# Tuning a minibinder against a STAS/SEC14 domain protein

The binder covers a patch of strands, flanking helices and loops, where nonpolar side chains lie among charged ones. This surface belongs to a STAS/SEC14 domain-containing protein from Alphaproteobacteria, and the 81-residue minibinder meets it mainly with its third and fourth helices.

Target sequence: MFDVEICEARQVVLICFRGQLTEDDFAGLDKLASDTRGKAAFDCIFDMTAVEKVELTTDFVAKRGDLPQAHKNRERIYVVPQDDLKLLVRFFAASQTAKGWKVPFVVATLDDALRMLDVKKSEFSPLPPAAF

Starting binder: SMVSDAELAELLRIGQRSPEAMVAEAARLGRAKGIPPNVFFDFVRNRLLERGADPDFAGRQIRARRAAGEREEARDRRRGR

All structures and outcomes here come from computer prediction, and none has been confirmed by experiment. Each step makes one change to the parent, meaning the best design so far.

## Step 1: R66E

Q: What does R66E do in the binder's helix 4?

A: The variant is predicted to bind worse and is dropped. R66 forms a salt bridge with target D43 and a hydrogen bond to the backbone of target N73, while the glutamate version cannot be placed reliably. Repulsion from D43 probably outweighs any benefit of removing a positive charge near target R74.

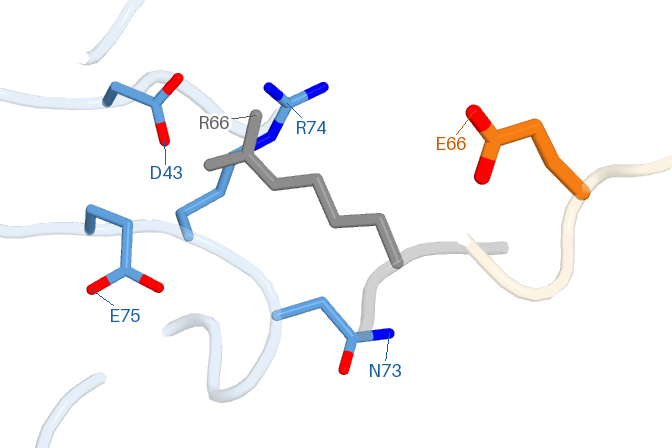
R66E laid onto the parent's pose, with the old side chain gray, the new one orange and target D43, N73, R74 and E75 blue. In every panel, a dashed line is a polar contact in that particular model; the discussion ignores those that don't recur across predictions.

## Step 2: G59R

Q: How does G59R, also in helix 4, fare?

A: It comes out ahead in the prediction and becomes the parent. Glycine only grazes target M116, whereas arginine rests against it. The binder also shifts, bringing its V39 to target T97 and its F43 to target A93 and A94, while losing contacts that include the salt bridge from its R45 to target E75. The gain may reflect the new packing, the shift or both.

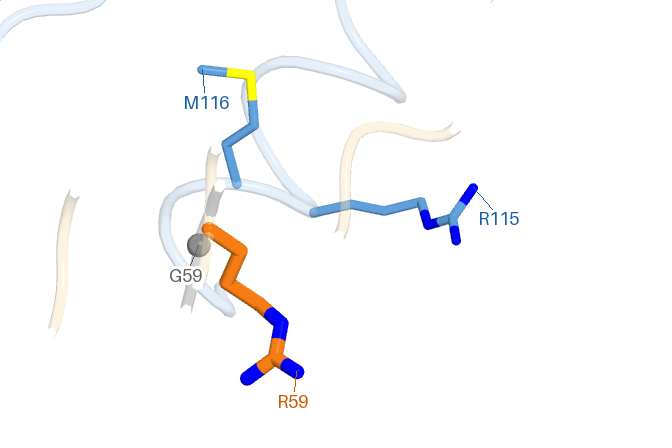
G59R beside target R115 and M116.

## Step 3: G69N

Q: What happens with G69N, further along helix 4?

A: Predicted binding is weaker, so the parent stays. Asparagine turns a glancing contact with target N73 into a hydrogen bond. Salt bridges form elsewhere, but binder R65 loses its own with target E75, and binder F43 and I62 part from target V103 and L117. These losses may outweigh the gains.

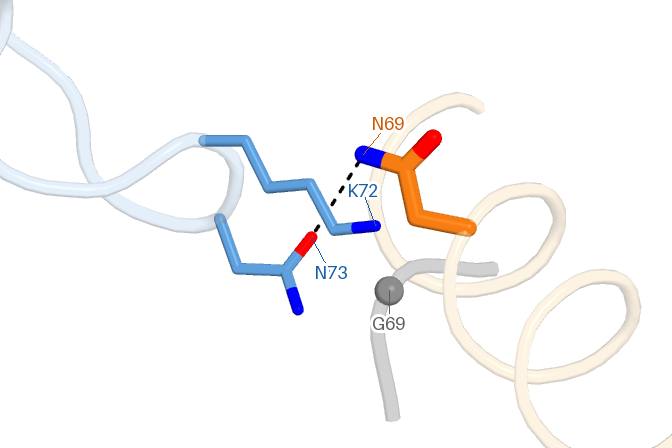
G69N with target K72 and N73.

## Step 4: R59D

Q: How does the charge reversal R59D compare with the parent?

A: It scores far below the parent and is discarded. R59 lies against target M116, and with aspartate the model finds no convincing arrangement. A short, acidic side chain is probably a poor substitute for arginine's long hydrocarbon stem beside methionine.

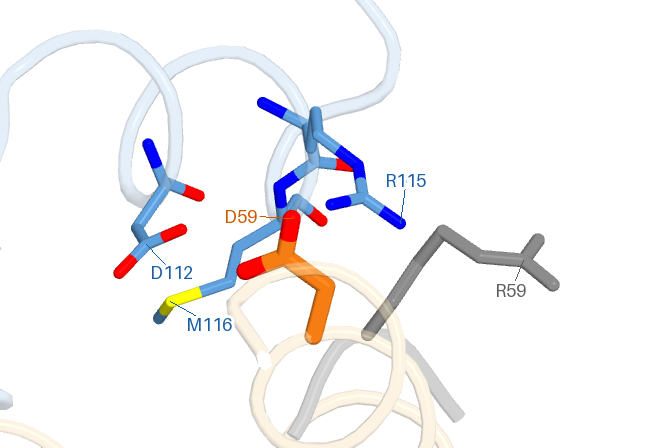
R59D laid onto the parent's pose, near target D112, R115 and M116.

## Step 5: A58L

Q: What does A58L do in helix 4?

A: It comes out behind in the prediction, and alanine stays. A58 touches target F105 and M116, but leucine keeps only M116. Binder R45 regains its salt bridge with target E75, while binder F43 leaves target A93, A94 and V103. The extra bulk seems to alter how the helices sit.

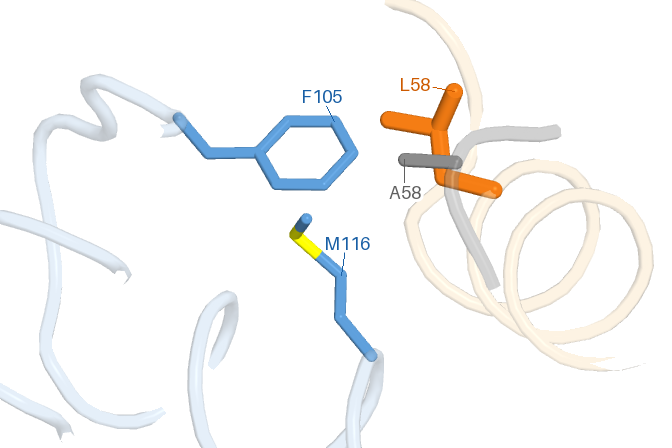
A58L with target F105 and M116.

## Step 6: R45F

Q: What follows from R45F in helix 3?

A: Predicted binding is much weaker, and the change is rejected. R45 lies against target F105 and hydrogen-bonds to the backbone of target V103 and P104. With phenylalanine, the binder's placement is uncertain. The ring cannot make those bonds and may also fit poorly, but this step cannot separate the two effects.

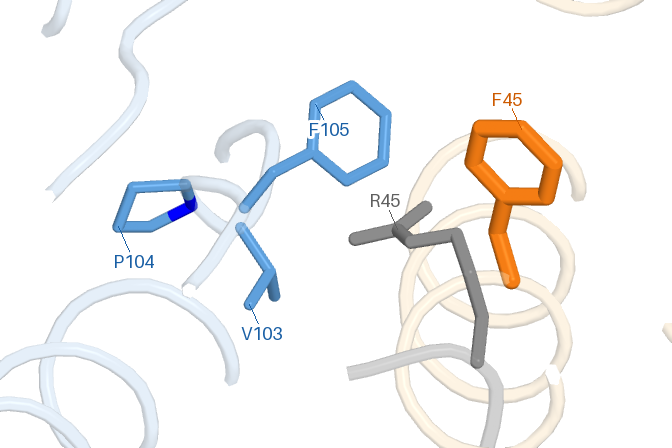
R45F beside target V103, P104 and F105.

## Step 7: R65M

Q: How does helix 4 take R65M?

A: The variant is predicted to bind far worse, so R65 remains. Arginine pairs with E75 on a target strand, despite the like charge of target K102 nearby. Methionine is long but neutral and yields no reliable complex, suggesting that the salt bridge matters more than the repulsion.

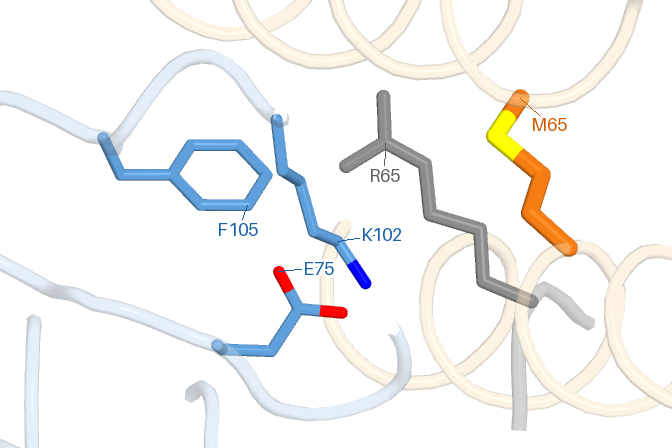
R65M with target E75, K102 and F105.

## Step 8: A58Y

Q: Where does A58Y rank?

A: It scores below the parent and is set aside. Tyrosine keeps target F105 and loses M116, the reverse of leucine. Despite gains elsewhere, such as binder L49 reaching target F105, binder F43 again loses packing. Of the side chains tried here, only alanine touches both target residues, probably because it is small.

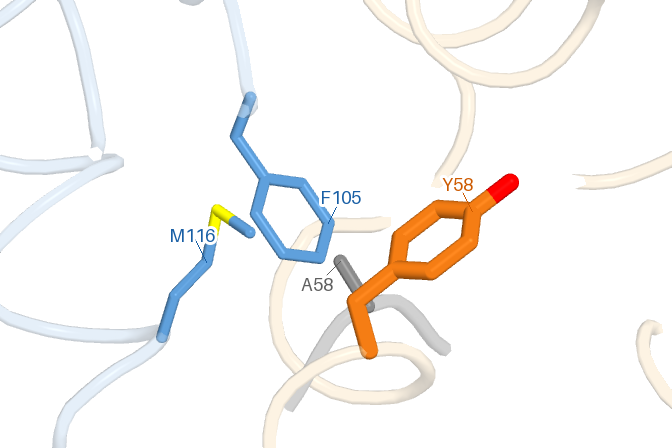
A58Y beside target F105 and M116.

## Step 9: R66T

Q: What is the effect of R66T?

A: It falls far behind in the prediction and is dropped. R66 reaches target D43, the backbone of N73 and neighboring R74, whereas the threonine variant has no dependable placement. Since neutral and acidic replacements both do worse, losing arginine's reach and positive charge is a likelier explanation than repulsion alone.

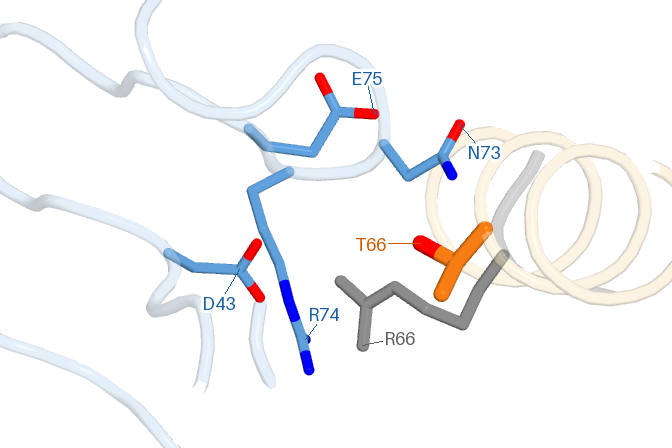
R66T with target D43, N73, R74 and E75.

## Step 10: D54E

Q: What does D54E do in the loop before helix 4?

A: Predicted binding is far weaker, and aspartate stays. D54 forms a salt bridge with target R115. Glutamate keeps the charge, yet the model cannot seat this binder with confidence. The contacts do not explain so large an effect, though the extra length might disturb the turn into the helix.

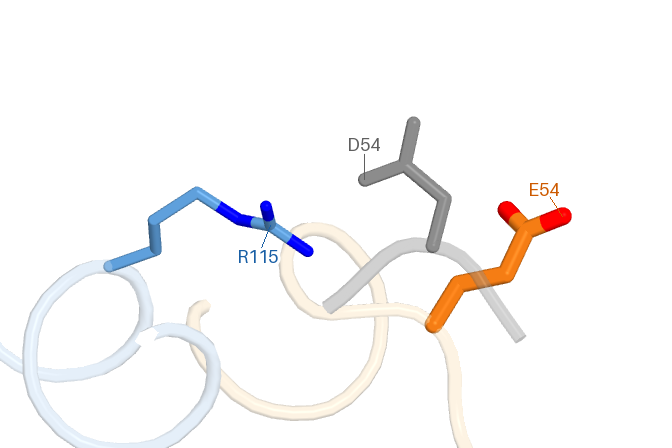
D54E beside target R115.

## Step 11: R65A

Q: How does R65A compare with the parent?

A: It scores far below, leaving the parent unchanged. Alanine cannot form arginine's salt bridge with target E75, and no trustworthy complex emerges. Long and short neutral replacements now fare alike, which points to a need for the charged group.

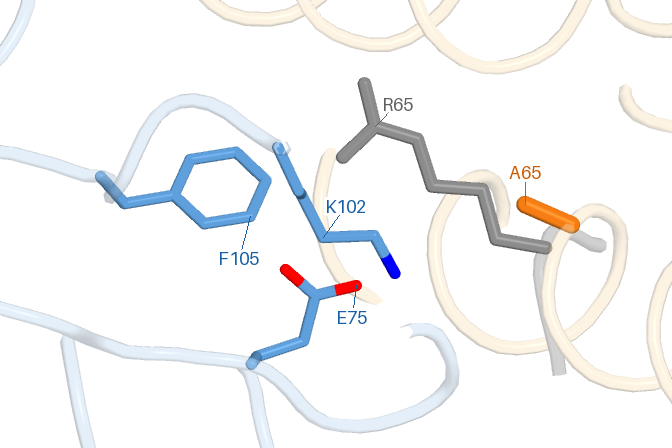
R65A with target E75, K102 and F105.

## Step 12: P55Y

Q: What happens with P55Y at the start of helix 4?

A: This variant is predicted to bind much worse and is discarded. Proline nestles against target D112, R115 and M116, while tyrosine leaves the binding mode unresolved. Its ring may be too large for this spot, or the helix may need proline's rigid start.

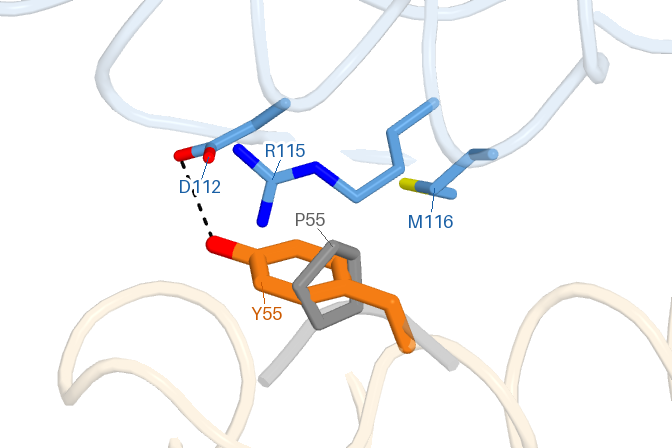
P55Y near target D112, R115 and M116.

## Step 13: E50H

Q: How does E50H fare in helix 3?

A: The prediction puts it far behind, so glutamate is retained. E50 forms a salt bridge with target R90 and touches target V106. Histidine, which is mostly neutral, gives no reliable placement, plausibly because the charge pairing is gone.

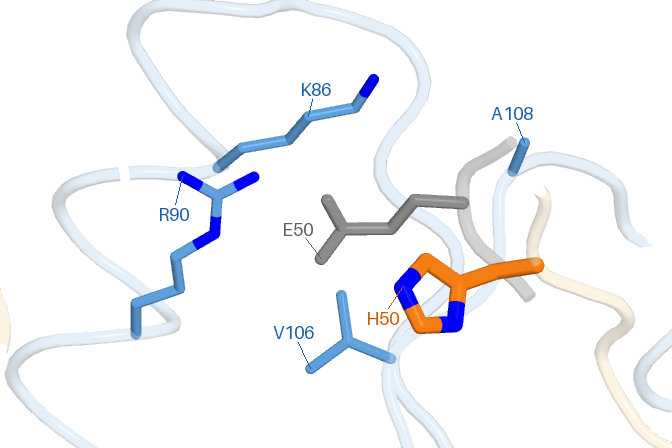
E50H laid onto the parent's pose, with target K86, R90, V106 and A108.

## Step 14: R45L

Q: What follows from R45L in helix 3?

A: Predicted binding is far stronger, and this variant becomes the parent. Leucine keeps the contact with target F105 and gives up arginine's hydrogen bonds to the target backbone. Binder M2, N38 and V39 gain contacts with target T97, K102 and W101 respectively, while binder V39 leaves target T97 and binder F43 leaves target A93 and A94.

Those hydrogen bonds thus appear dispensable, and the trouble with R45F is more likely its shape. A compact aliphatic side chain may fit against F105 where a rigid ring does not.

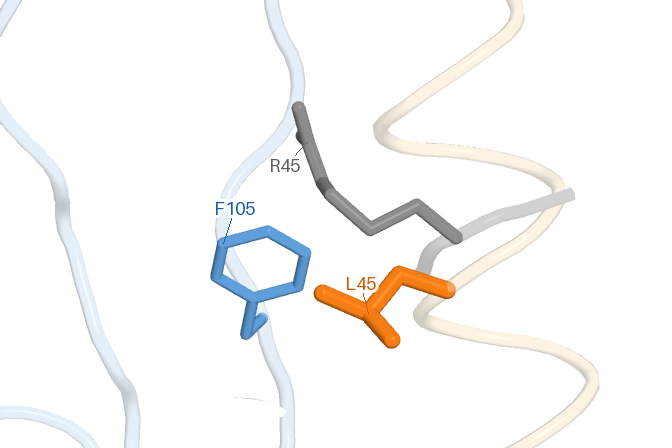
R45L beside target F105, with the old binder laid onto the new pose.

## Step 15: V39N

Q: What does V39N do earlier in helix 3?

A: It scores about level with the parent and is not carried forward. Valine leans on G100 and W101 in a target loop, whereas asparagine hydrogen-bonds to the G100 backbone. Packing against target K102 passes from binder N38 to D42. These exchanges appear roughly to cancel.

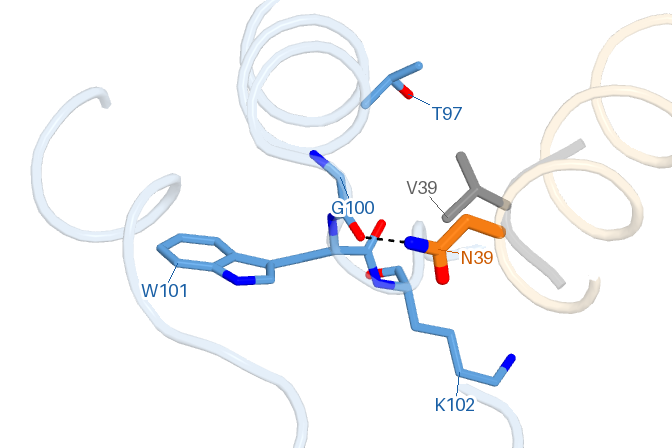
V39N with target T97, G100, W101 and K102.

## Step 16: G69N

Q: How does G69N fare on a parent that carries L45?

A: It is predicted to bind better and is kept. Glycine makes no consistent contact here, while asparagine hydrogen-bonds to target N73, and binder E73 settles against target K72. The same hydrogen bond forms in step 3, but now the losses elsewhere are absent. The parents differ only by R45L, so that change seems to let the interface accommodate asparagine.

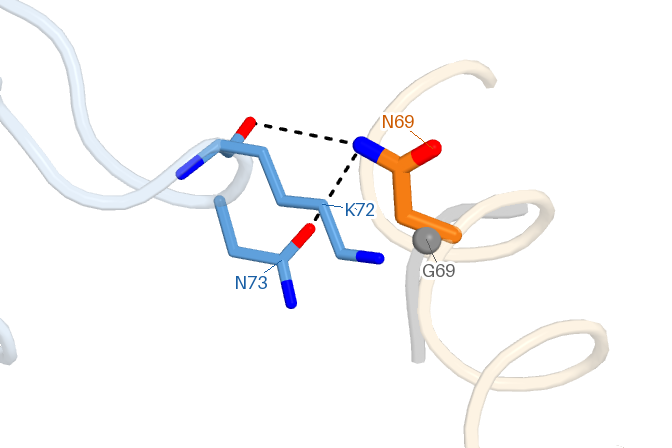
G69N beside target K72 and N73.

## G59R + R45L + G69N

The best design overall carries G59R + R45L + G69N. It is predicted to bind far better than the start, and its interface is modelled with confidence.

Final binder: SMVSDAELAELLRIGQRSPEAMVAEAARLGRAKGIPPNVFFDFVLNRLLERGADPDFARRQIRARRAANEREEARDRRRGR

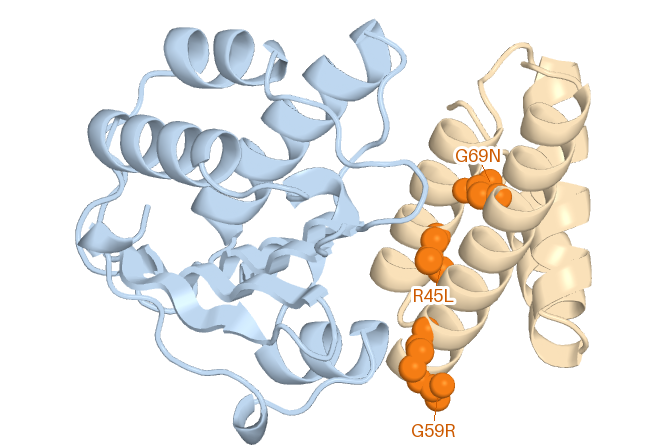
The whole final complex, with the target pale blue, the binder pale orange and the side chains from G59R + R45L + G69N as orange spheres.

## What this target wants from a binder

The predictions favor a closely fitted nonpolar center over target F105 and M116, supplied by binder L45, L49, A58, I62 and probably the stem of R59. Among the residues tried, they prefer leucine at 45, small alanine at 58, long arginine at 59 and proline at 55.

Around that center, they favor complementary charges: binder E50 with target R90, binder D54 with target R115, binder R65 with target E75, and binder R66 with target D43 and E75. Binder position 39 accepts valine or asparagine, while asparagine at 69 helps only in the parent with L45.

They disfavor aromatic rings at binder positions 45, 55 and 58, leucine at 58, acids at 59 and 66, and loss of charge at 50, 65 or 66. At 54, matching the charge is not enough, and the predictions favor aspartate over the longer glutamate.